Ranking minibinder variants against a Bacillus zinc-finger protein

The starting design is a helical minibinder of 73 residues, which rests mainly through its first and third helices on a zinc-finger domain-containing protein from Bacillus.

Target: MNAKETRIRIINIQEQHCRGCEYLFGSYQHCINTCEQGKEVYQLGKSLSREENTRKKNAEWKWDQLCEETIQLRNTGMSLVEIAKRLKCRASSLRDHLKKRGLYE

Starting design: NSQQELDREFQRILRLARRKTRELMKEHGGDVRELKRRIRQWLDDIGAPAYFLGLLPFRLAEMVEEAVRRANQ

On binder helix 1, D7 and Q11 hydrogen bond to the target's backbone between F25 and Q29, while F10 and L14 meet target Y28 and F25, respectively. On helix 3, L55 lies against target Y28 and V41, F58 and R59 sit by target Q14 and L24, and E62 and E65 form salt bridges with target R19. Every structure here, and every verdict on binding, is computed rather than measured. Each mutant is compared with its parent, the best design up to that point.

1. Problem: Does D7L weaken or strengthen the binder's association with the target? Solution: It weakens it greatly in the prediction. Binder D7 hydrogen bonds to the backbone of target Y28 and Q29, which a leucine side chain cannot do. That loss is a plausible cause, but the mutant has no reliable pose to inspect.

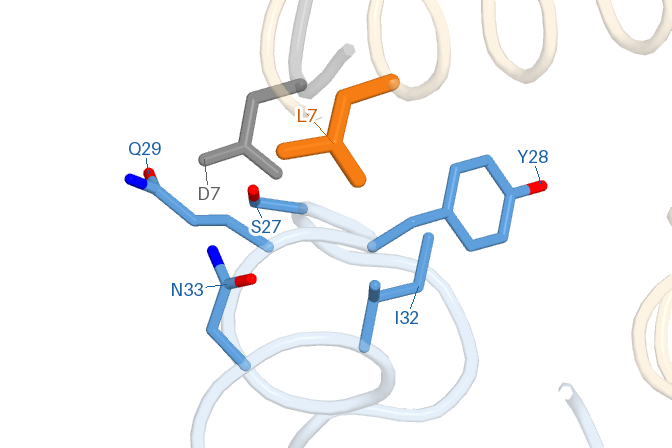
D7L near target S27, Y28 and Q29, with the old side chain gray, the new one orange and target residues blue. Here and below, any dashes link polar atoms that lie close in one sampled model; the description keeps to bonds found in a majority of the models.

2. Problem: Is the D7E mutant going to bind the target worse? Solution: No, it is predicted to bind better. Glutamate keeps the bonds to the backbone of target Y28 and Q29, adds one to S27, and lies against all three. The extra methylene probably brings the carboxylate closer to the start of this target helix, where backbone NH groups typically need partners. D7E is carried forward.

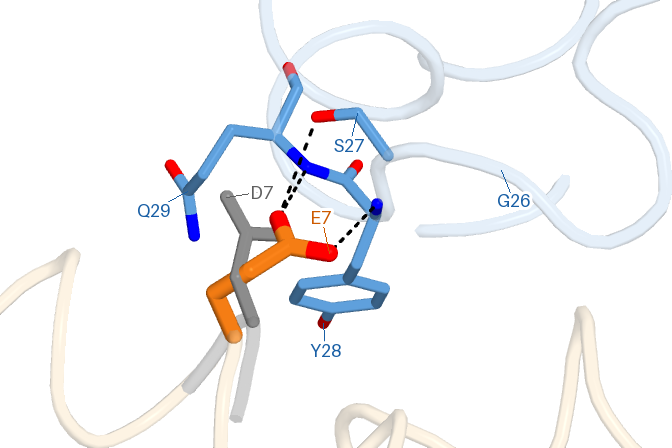
D7E beside target G26, S27, Y28 and Q29.

3. Problem: How does E7I look for binding? Solution: Very poor; predicted binding deteriorates sharply. Isoleucine has no side-chain oxygen to take over the hydrogen bonds to target S27, Y28 and Q29. As with leucine, the binder cannot be placed with confidence.

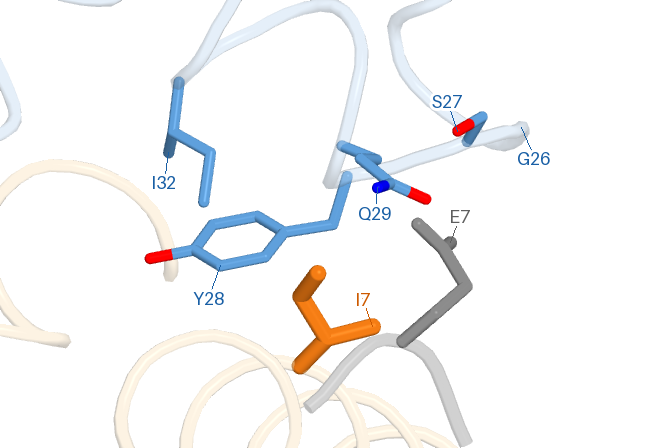
E7I with target S27, Y28, Q29 and I32.

4. Problem: Does Y51E loosen or tighten the association? Solution: It tightens it, as modelled. Either residue at this helix 3 position bonds to target Y28 through its own backbone, but glutamate also rests against target Y42. That added contact may account for the gain. Y51E joins D7E in the parent.

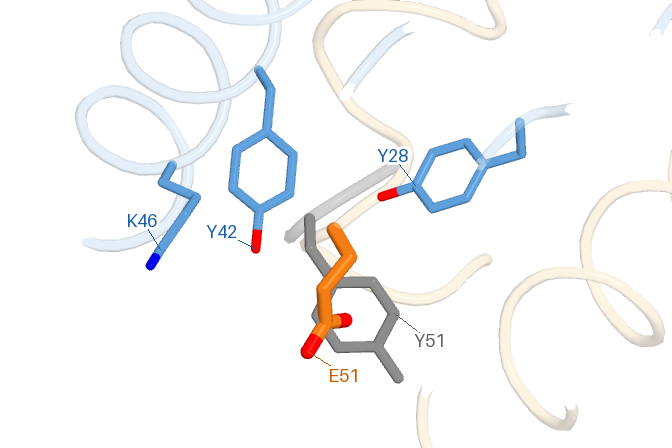
Y51E among target Y28, Y42 and K46.

5. Problem: Will the F10M mutant bind worse? Solution: Yes, far worse by prediction. Methionine still touches target Y28, but binder E7, L14 and G54 lose links to target S27, F25 and Q14, respectively, while binder R59 gains one to the backbone of target Y23. The rigid phenyl ring may seat the binder in a way a flexible chain cannot.

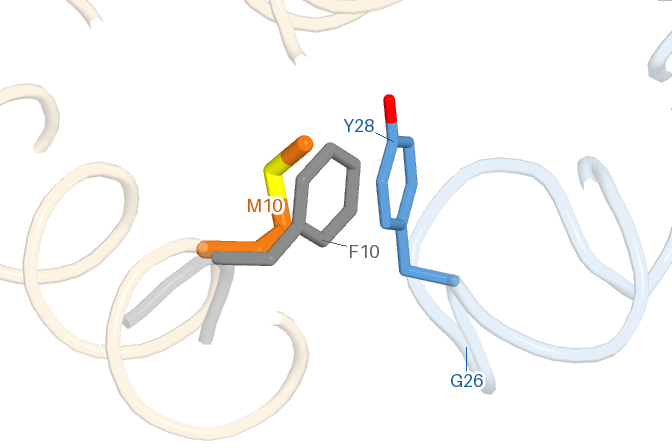
F10M next to target G26 and Y28.

6. Problem: How does binding fare with E65L? Solution: Unremarkably, with predicted binding about unchanged. The salt bridge from helix 3 to target R19 disappears, and leucine finds no lasting partner. The bridge seems to be worth little, as is common for charge pairs exposed to water. The parent keeps E65.

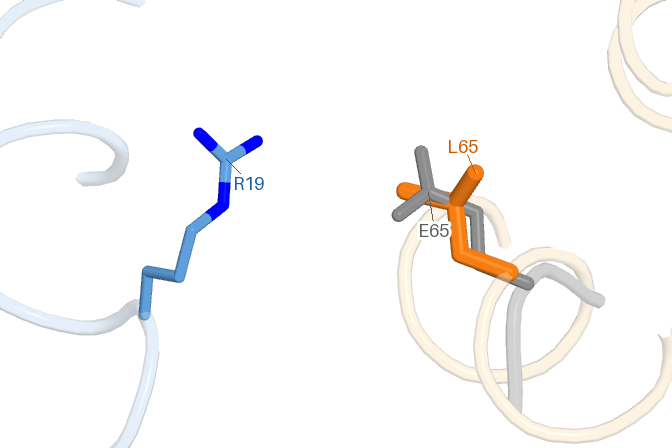
E65L and target R19.

7. Problem: Does Q11V weaken or strengthen the association? Solution: It weakens the computed association severely. Binder Q11 hydrogen bonds to the backbone of target G26, whereas the short, nonpolar valine makes no consistent contact. Binder E7 also loses its bonds to the target backbone, and E51 its bond to target Y28, suggesting that Q11 helps hold a wider network in register.

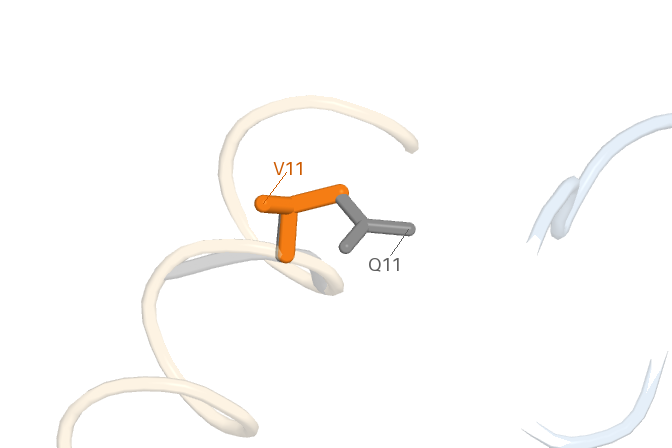
Q11V, with the old binder laid onto the new pose and no target residue close enough to draw.

8. Problem: Is L6Y going to make binding worse? Solution: No, the two are expected to bind about equally. Leucine and tyrosine both lean on target Y28 from helix 1, and the larger ring picks up no new partner. L6 stays.

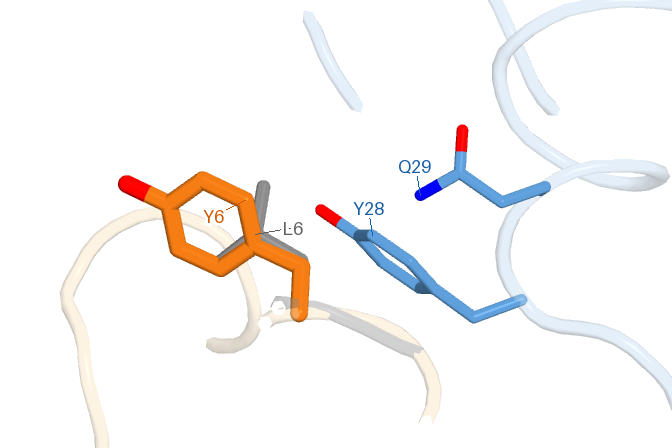
L6Y alongside target Y28 and Q29.

9. Problem: How does E7W look for binding? Solution: Poor, with a large predicted loss. Tryptophan still covers target Y28 and Q29 but makes none of glutamate's hydrogen bonds, and binder Q3 and L6 lose their contacts nearby. Together with leucine and isoleucine, it points to a site that needs a hydrogen bond acceptor more than bulk.

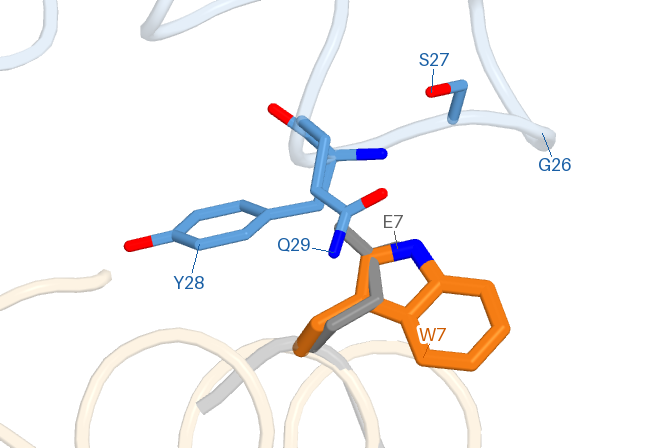
E7W by target S27, Y28 and Q29, with the old binder overlaid on the new pose.

10. Problem: Does R59F strengthen or weaken the complex? Solution: It is predicted to weaken it drastically. From helix 3, R59 hydrogen bonds to target Q14 and the backbone of L24 while lying along L24 and F25. Phenylalanine could offer the packing but not those bonds, which may be the trouble, although its pose is too uncertain to tell.

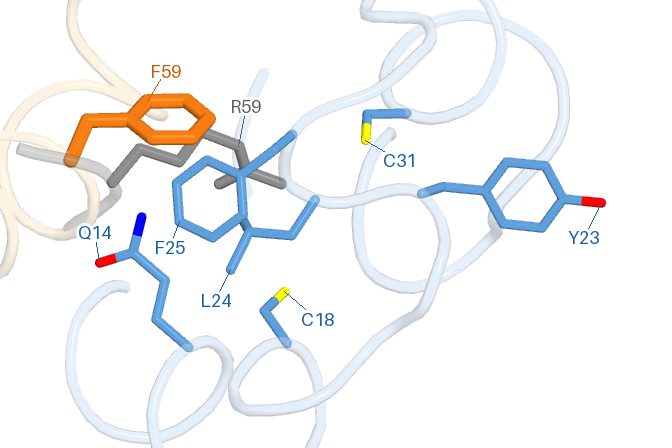
R59F amid target Q14, Y23, L24 and F25.

11. Problem: Will the L55Y mutant bind the target worse? Solution: Yes, its predicted binding is worse. Binder L55 touches target Y28 and V41. Tyrosine keeps both, reaches target C31, I32 and Y42, and hydrogen bonds to the backbone of G38. These extra contacts do not explain the decline; perhaps the ring fits awkwardly between the target's helices.

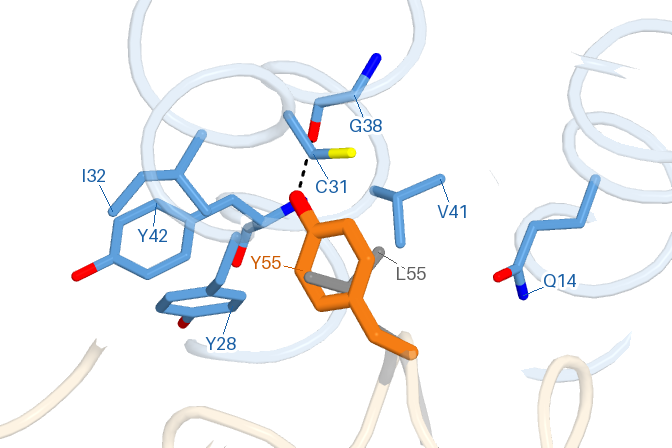
L55Y among target Y28, C31, G38, V41 and Y42, with the old binder superposed on the new pose.

12. Problem: What does E65D do for binding? Solution: Little, with modelled binding about the same. The shorter aspartate keeps the charge but only grazes target R19. This agrees with E65L in suggesting that the salt bridge is dispensable, and E65 again stays.

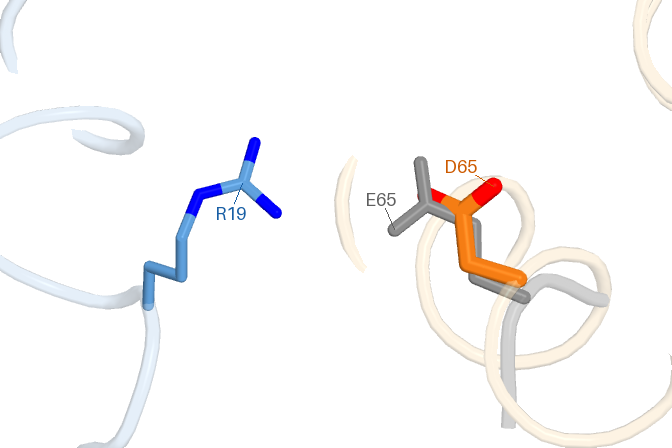
E65D near target R19.

13. Problem: Does L14V weaken or strengthen the association? Solution: Neither, according to the prediction. Valine still reaches target F25 from helix 1, so a smaller hydrophobic side chain appears sufficient. A few contacts shift elsewhere, including the loss of binder E7's bond to target S27, with no clear net effect. The parent retains L14.

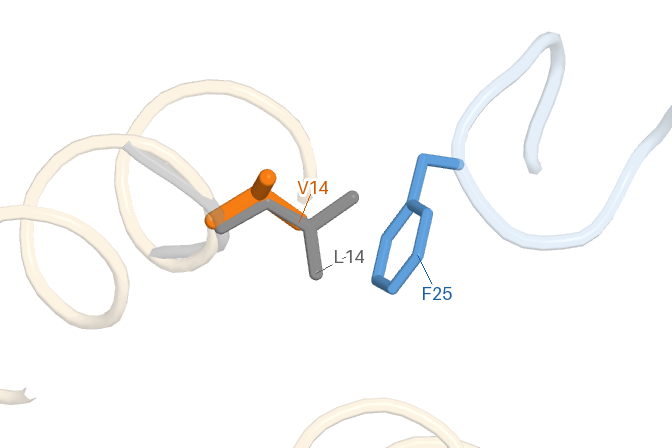
L14V and target F25, with the old binder laid over the new pose.

14. Problem: Is the E62V mutant going to bind worse? Solution: No, better, as computed. Binder E62 touches target L24 and forms a salt bridge with R19. Valine gives up R19 and nestles against L24 and F25, a hydrophobic stretch of loop that probably suits a small nonpolar group better than a charge. The parent now carries D7E, Y51E and E62V.

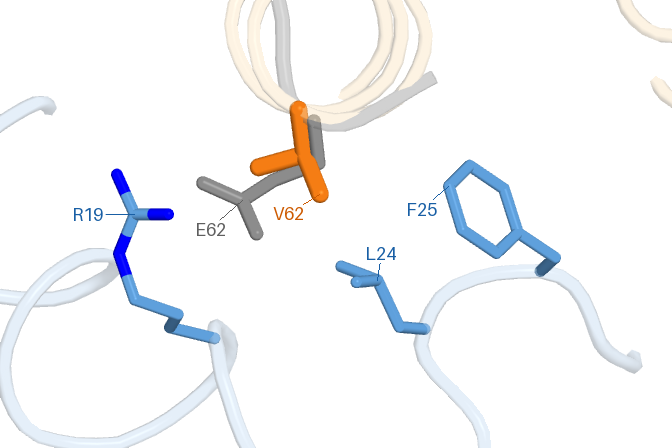
E62V with target R19, L24 and F25.

15. Problem: How does Q3S look for binding? Solution: Unremarkable; predicted binding holds level. Near the start of helix 1, serine keeps the bond from the binder's backbone to target Q29 and trades glutamine's packing for another hydrogen bond to that residue. The exchange seems even, and Q3 remains.

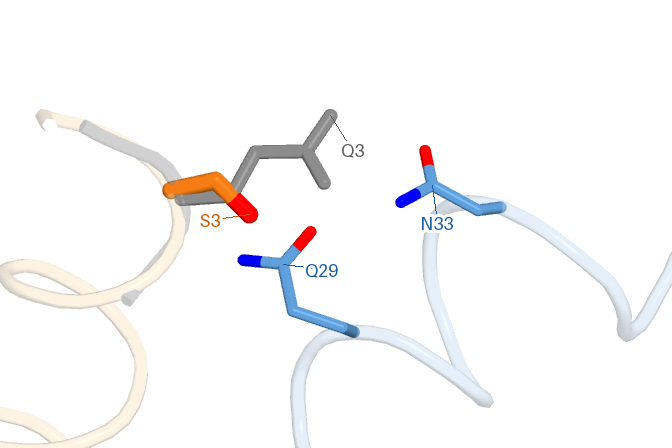
Q3S beside target Q29 and N33.

16. Problem: Does V62F tighten or loosen the association? Solution: It loosens it a great deal in the model. Phenylalanine touches target R19 and L24 in place of L24 and F25. Binder F58 loses target C18, and binder L55 trades target C31 and Y42 for Y28. The ring is probably too large, disturbing how helix 3 sits.

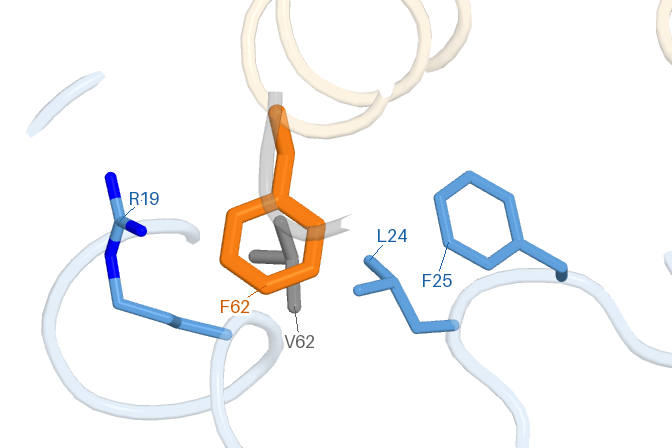
V62F next to target R19, L24 and F25.

17. Problem: Will R18I make the design bind worse? Solution: Yes, it is expected to. On helix 1, R18 only brushes target F25, and isoleucine has no stable contact, so the direct contacts explain little. The effect may be indirect, since binder L14 also loses target F25 and binder L55 changes partners.

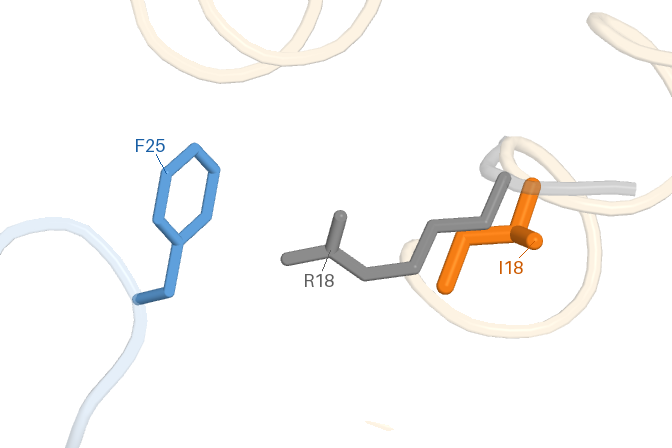
R18I and target F25.

18. Problem: How does binding fare with Q3P? Solution: About the same, by prediction. Proline preserves both the backbone hydrogen bond and the packing with target Q29. It often disrupts helices, but is probably tolerated here because it falls in the first turn. The parent is unchanged.

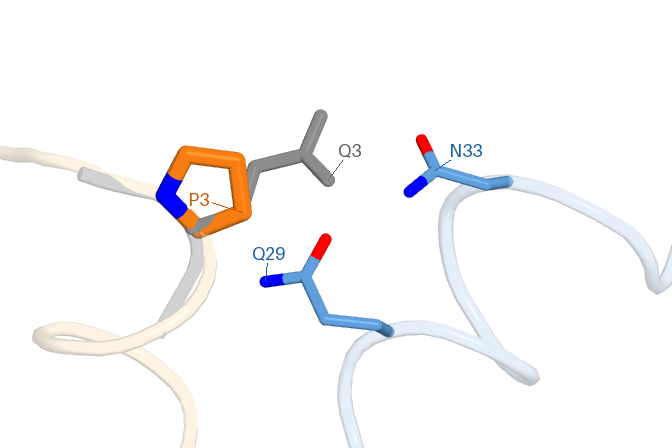
Q3P near target Q29 and N33.

The best design overall carries D7E, Y51E and E62V, and is predicted to bind far better than the start, with a confidently modelled interface.

Final design: NSQQELEREFQRILRLARRKTRELMKEHGGDVRELKRRIRQWLDDIGAPAEFLGLLPFRLAVMVEEAVRRANQ

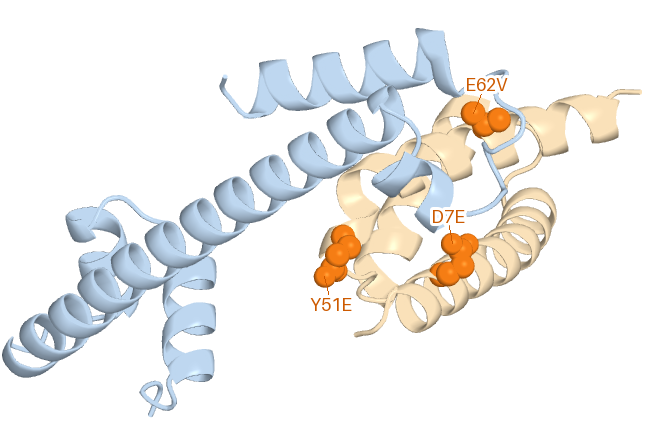
The final complex, with the target pale blue, the binder pale orange and the side chains from D7E, Y51E and E62V as orange spheres.

Against this target, the predictions favor polar side chains that reach its backbone. Glutamate does best among the residues tried at binder position 7, facing target S27 to Q29. Glutamine at 11 serves target G26, and arginine at 59 serves target Q14 and L24. Every hydrophobic replacement tried at these three positions carries a large predicted cost.

Around those bonds, the predictions favor packing of a particular size: an aromatic ring at binder position 10 against target Y28, leucine at 55 against target V41, and a compact valine at 62 against target L24 and F25. They also prefer glutamate to tyrosine at 51, and arginine to isoleucine at 18. Binder positions 3, 6, 14 and 65 tolerate the mutations tried, and either salt bridge to target R19 can be given up singly. The changes to avoid, on these predictions, are removing the polar anchors, swapping the ring at 10 for a flexible chain, and putting bulky aromatics at 55 or 62.